# Nanobody variants against an Fe2OG dioxygenase domain-containing protein

The target is an Fe2OG dioxygenase domain-containing protein.

Target sequence: MLLATRFAGATRHPSPLVELWSMPGFLDPGECDILMRYIDANRRPSQIAYGAADARTSETCAFDPAAPVVQLLDLRLSLLLGIAPTLGEPIQGQRYGQGQEYRLHHDYFEPHHPDAGTHASRCGNRTWTAMIYLNEPEEGGETHFAYLEEAFIPRQGTILCWNNIGADGRANRYTLHAGRPVTRGSKYIVTKWYRERDWAGTSPAAGAPRPARRHSGKRRR

Starting nanobody, numbered sequentially along the chain: QVQLQESGGGLVQPGGSLRLSCAASGDILDILLMGWYRQAPGHQRELVAVKLTERRTYYTESVKGRFTISRDNARKMVYLQMNSLKPEDTAVYYCNALILVRRGGRDVVHNYWGQGTQVTVSS

Backbone model:
């Protein structure tokens, strides 16, 4: 970790409002294909931590964290961001089909939302997001940051990383963003949410809704 | 039912070589990737090598230049050629594979492990 320069080979977006880093070719097409096939086989309707159920209409795959492709991705992310894999939620995969989207949101838990305390109390708030495009939809699916007036077109293998929490420890409201609707084709991504405290040895993924059945983060199959 | 079966472990002197083999068998639709992990006593299991794609192979730093992973897709085999072995390489070596299978009329990807094969490097 100390031997690697953080964000080596990545480009910083010029806005001072968000530490937004991008790197094309973070994953090669073969790696993307393996992950997309995994998502296709194991995906289920996505859930959100709180808010309107229709705000996120994608499908989610909870990868087995012991799978080597997932472990290597965790290591490569850790080297890029300078954050240990255990300071983050398990990597998730998502697929957006035609018409599917994720409306404007922050990845961090809102300090004053009635349900946010439950999610944040386990491992703290979400500090960084790493998101990788696995393919390029025929049309739509841009990642739009409202305060940057910027929409990032999905490019296979490109990673985006941004700081949900500023250096002062406060939520960064300028990370407000959306996954715009996929209007033709499909969009596949993987996402890693980093946390203030270690995930390993704590309760299941905090991204799951307030659950009766639990976990989950996931369904089988 | 899918099984992964390792072979080729054993006792070898420092500087020696071993070749591990792993065969995947059962109702397999496709093997997305295969690789090798190891676990020494008192340590966590660590990834050693994985054949990610035909062009991309990962090796943990301590084995680069000494170990070579190869894959025979037609035979559903993965191999680990281990050269210039050191006492630090002593561990149980596990075959691992990410495999697409048919379950209940649908395709599902699962992560599979072999039973492990012991490699001991000592004089």

Every structure and binding outcome here is a computed prediction, not a measurement.

## 1. T57I

The first variant changes the binder's Thr57, a CDR2 residue with no persistent contact with the target. It scores above the starting design and becomes the running best. Ile57 does not engage the target either. Binder Thr53 gains a contact with target Glu31 and binder Leu33 loses one with Pro68, but neither clearly explains the improvement.

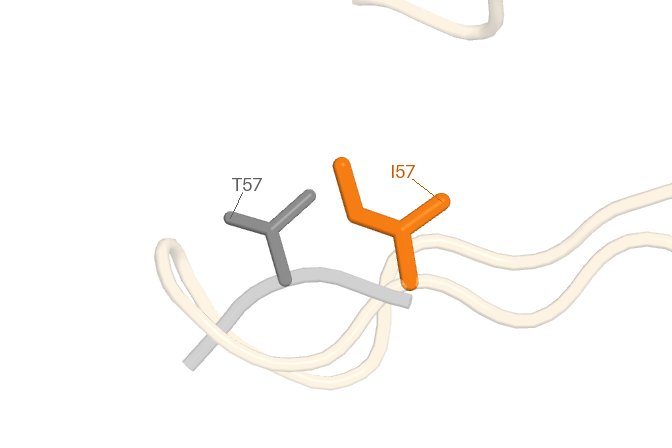
T57I, with the old side chain in gray and the new in orange; target residues, blue in other close-ups, are too distant to appear. Throughout, dashed lines are the polar contacts of just the one model drawn; only those that persist from model to model count as bonds in the text.

## 2. L33W

In CDR1, binder Leu33 rests against the target's helical residues Ile34 and Val69. With tryptophan here, predicted affinity decreases sharply, so leucine stays. Trp33 meets target Pro68, Val69 and Leu72 but leaves Ile34. These neighbors are all nonpolar, so the ring's bulk is the likely problem.

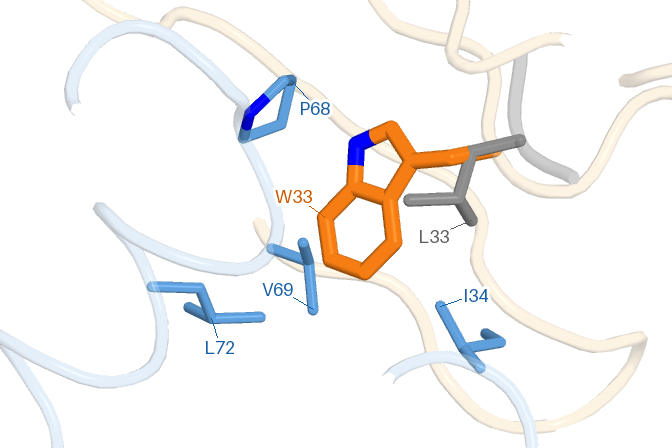
L33W beside target Ile34, Pro68, Val69 and Leu72.

## 3. L33A+V101L

This variant shortens the same leucine, next to target Ile34 and Val69, and changes CDR3's Val101, which has no regular target partner. It is predicted to bind more tightly than the running best, and both changes are kept. Neither new residue makes a lasting target contact, and binder Arg56 loses its salt bridge to target Asp28. Reduced crowding at position 33 is plausible, but the two effects cannot be separated.

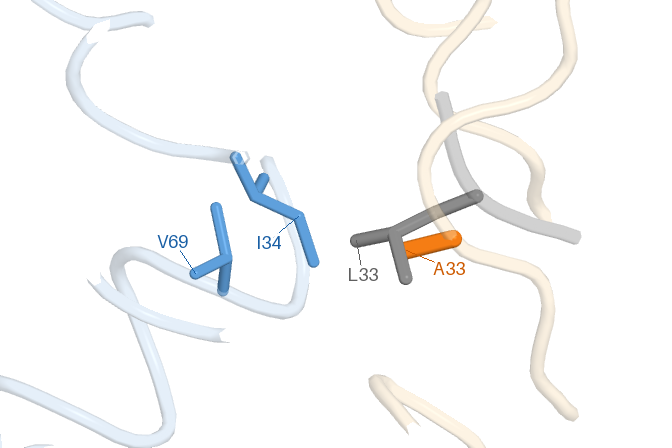
L33A with target Ile34 and Val69.

## 4. L52I

Binder Leu52, in CDR2, touches target Ile34, Val69 and Leu72. The modelled interaction gets stronger with isoleucine, which joins the running best.

The binder shifts, placing Ile52 against target Glu31, Pro68 and Val69. Binder Ala33 now reaches Pro68 and binder Thr53 hydrogen-bonds to Asp28, while the salt bridge from binder Asp30 to target Arg37 disappears. Isoleucine branches nearer the backbone than leucine, a shape that may fit this surface better.

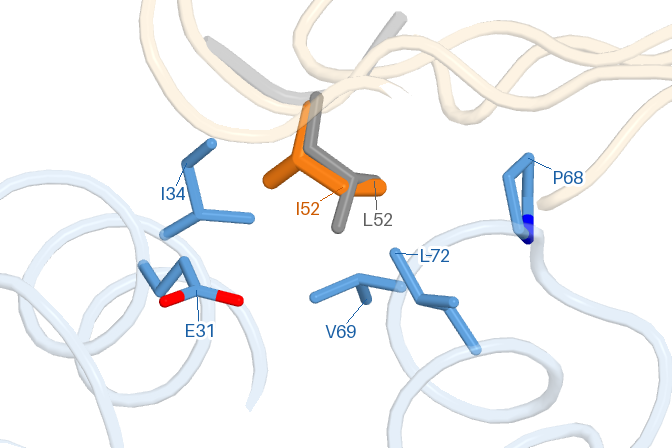
L52I, with the old binder overlaid on the new pose, among target Glu31, Ile34, Pro68, Val69 and Leu72.

## 5. A33L+I57T

Two binder residues revert here: Ala33, which touches target Pro68, and Ile57, which lies off the interface. The variant scores far below the running best and is dropped. Leu33 contacts Pro68 and Val69, but the pose moves, taking binder Ile52 off both and breaking Thr53's hydrogen bond. Leucine may compete with Ile52 for this patch, although I57T could share the blame.

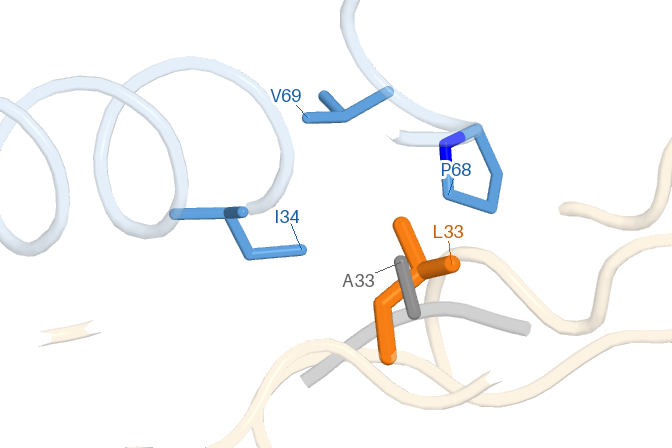
A33L near target Ile34, Pro68 and Val69.

## 6. G35F

Gly35, in the binder's CDR1, only grazes target Pro68. The phenylalanine variant is predicted to bind much more weakly, and glycine is retained. Phe35 lies against target Pro68, Val69 and Leu72, while binder Ala33, Val50 and Ile52 all lose Pro68 as the pose shifts. The ring probably fills space that the proline otherwise occupies.

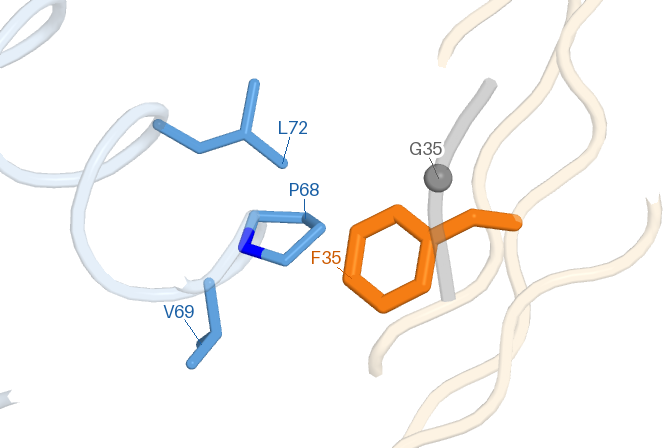
G35F with target Pro68, Val69 and Leu72.

## 7. V109I

In CDR3, binder Val109 contacts target Tyr38 and Ala41 and forms a backbone hydrogen bond with Asn42. Isoleucine leaves predicted affinity essentially unchanged, so the running best keeps valine. Ile109 adds a contact with target Arg37 but lacks the hydrogen bond, and the two differences may offset each other.

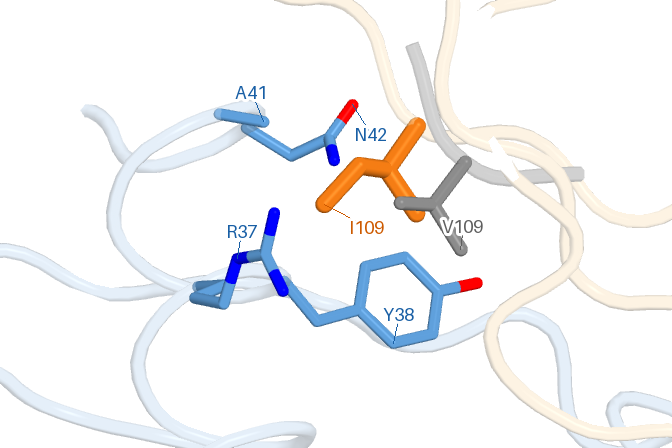
V109I alongside target Arg37, Tyr38, Ala41 and Asn42.

## 8. A33L+V109I

This pair enlarges binder Ala33, at target Pro68, and binder Val109, at Tyr38, Ala41 and Asn42. The modelled interaction gets much weaker, and neither change is kept. Ile109 behaves as before. Leu33 touches target Ile34, Pro68 and Val69, and the binder again shifts, with Ile52 losing the latter two. Since V109I alone is neutral, Leu33 is the likely cause.

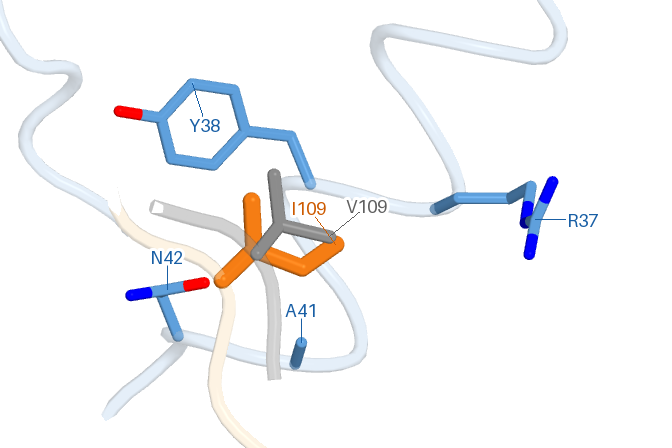
V109I in the paired variant, with target Arg37, Tyr38, Ala41 and Asn42.

## 9. A33M

Methionine, long and flexible, replaces binder Ala33 beside target Pro68. Predicted affinity decreases steeply, and alanine remains. Met33 reaches target Ile34, Pro68 and Val69, but the shifted binder loses the same Ile52 contacts and Thr53 hydrogen bond as with leucine. Flexibility apparently cannot make up for extra volume here.

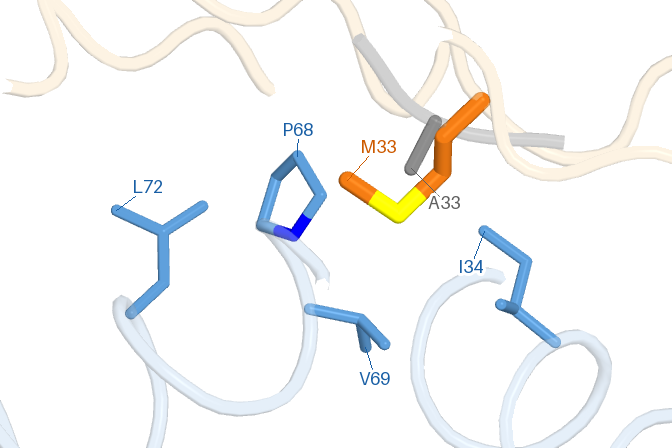
A33M among target Ile34, Pro68, Val69 and Leu72.

## 10. L98I

Binder Leu98, in CDR3, leans on target Tyr38. The isoleucine variant scores far below the running best and is discarded. It yields no reliable binding arrangement, so contacts cannot explain the loss. Branching next to the backbone might disturb the conformation of CDR3.

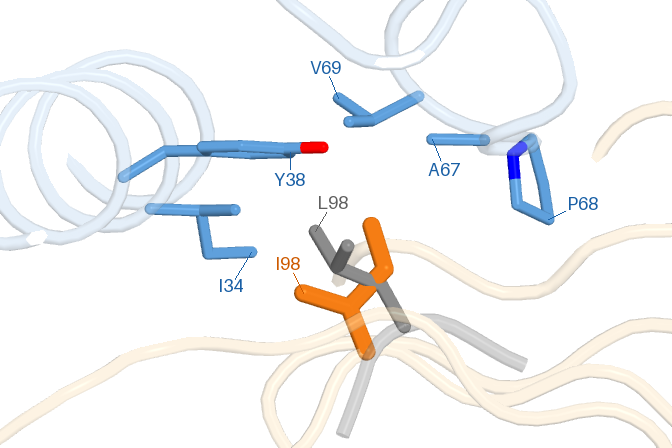
L98I with target Ile34, Tyr38, Ala67, Pro68 and Val69.

## 11. R56K+V109A

The binder's Arg56, in CDR2, forms a salt bridge with target Glu31, touches Leu72 and lies near the similarly charged Arg76. Binder Val109 meets target Tyr38, Ala41 and Asn42. The double variant is predicted to bind about as well as the running best, which stands.

Lys56 pairs with target Asp28 instead, while Ala109 gives up Ala41 but retains Tyr38 and the backbone hydrogen bond. Preserving the charge and that bond may suffice, although opposing effects could also cancel.

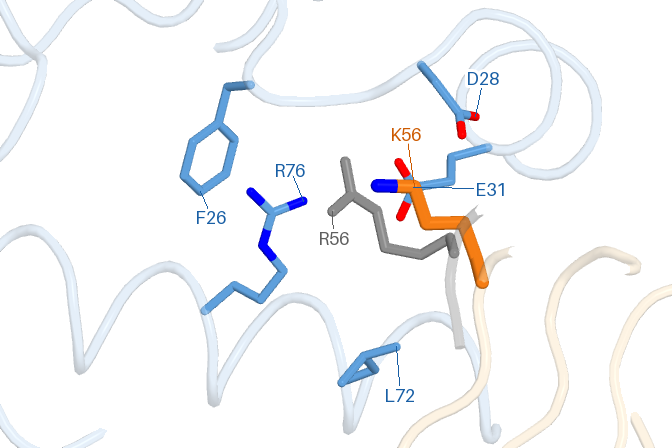
R56K near target Phe26, Asp28, Glu31, Leu72 and Arg76.

## 12. V109F

An aromatic ring replaces binder Val109 beside target Tyr38, Ala41 and Asn42. This variant is predicted to bind worse and is set aside. Like isoleucine, Phe109 touches target Arg37, Tyr38 and Ala41 without the hydrogen bond. The contacts do not distinguish the two, so the ring may simply be too large.

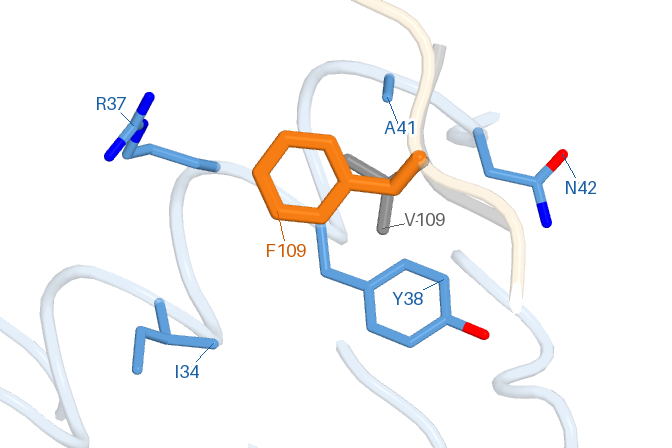
V109F beside target Ile34, Arg37, Tyr38, Ala41 and Asn42.

## 13. R56K+L98D

Binder Arg56, at target Glu31 and Leu72, changes together with binder Leu98, at Tyr38. The modelled interaction gets weaker, leaving the running best in place. In a shifted pose, Lys56 touches Glu31 and Leu72 without a salt bridge, and Asp98 meets target Tyr38 and Ala67. Removing water from a carboxylate among such neighbors is costly, making L98D the likelier culprit, though neither change is tested alone.

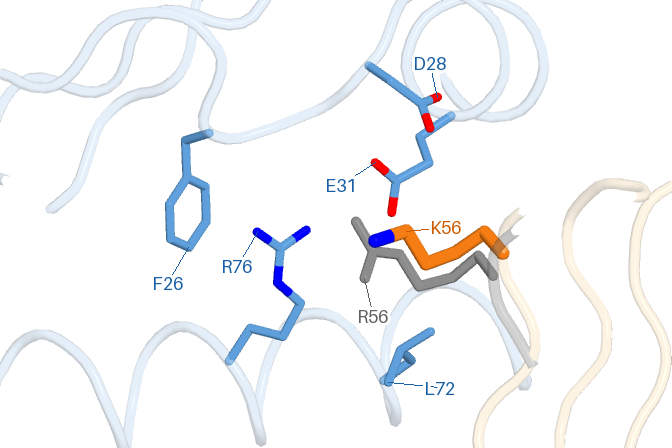
R56K in this pairing, with target Phe26, Asp28, Glu31, Leu72 and Arg76.

## 14. Y58D

The binder's Tyr58, in CDR2, spans target Leu72 and Leu75. With aspartate, the nanobody is predicted to bind far more weakly, so tyrosine stays. Asp58 reaches only Leu72, and a short, charged side chain is probably poor cover for these leucines.

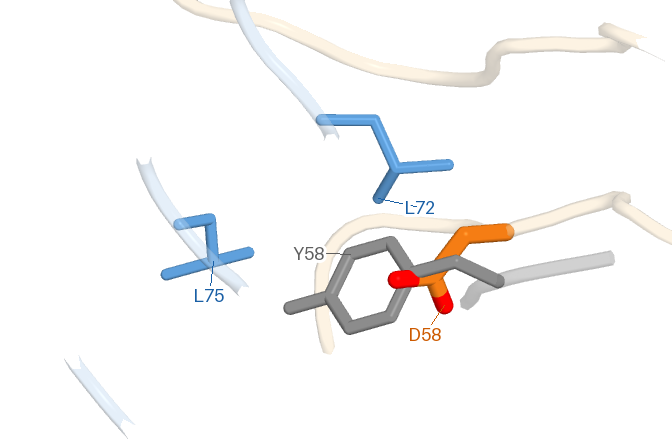
Y58D with target Leu72 and Leu75.

## What the predictions favor

The best design overall is variant 4, which carries L33A+L52I+T57I+V101L and scores far above the starting nanobody.

Final sequence: QVQLQESGGGLVQPGGSLRLSCAASGDILDILAMGWYRQAPGHQRELVAVKITERRIYYTESVKGRFTISRDNARKMVYLQMNSLKPEDTAVYYCNALILLRRGGRDVVHNYWGQGTQVTVSS

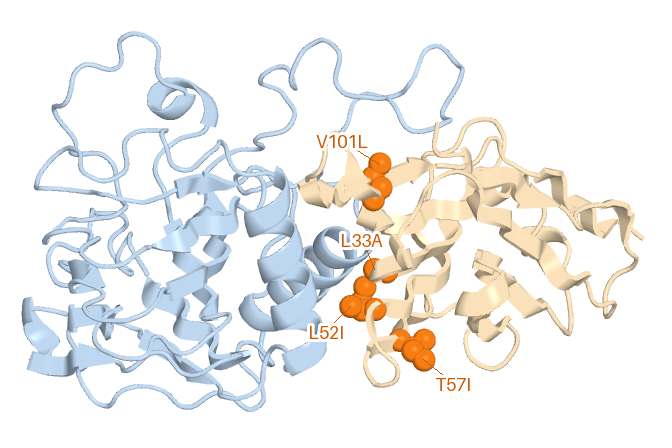
The final complex, with the target in pale blue, the binder in pale orange and the changed side chains as orange spheres.

The predictions favor a close, uncrowded fit over the target's nonpolar Pro68, Val69, Leu72 and Leu75. On the binder, this means small residues at 33 and 35, isoleucine over leucine at 52, and tyrosine over aspartate at 58. Against target Tyr38, leucine is preferred at binder position 98, while 109 accepts a modest aliphatic side chain. Position 56 offers a positive charge to target Glu31 or Asp28, though no uncharged residue is tried. Binder Tyr37, Thr53 and Asn111, never varied, hydrogen-bond to target Ala66, Asp28 and Asp64, respectively.

The models disfavor bulk at binder positions 33 and 35, phenylalanine at 109, and isoleucine or probably aspartate at 98. They also give little reason to pursue the salt bridge from binder Asp30 to target Arg37, which returns in several lower-scoring variants. Preserving the fit around Pro68 appears to matter more than adding contacts.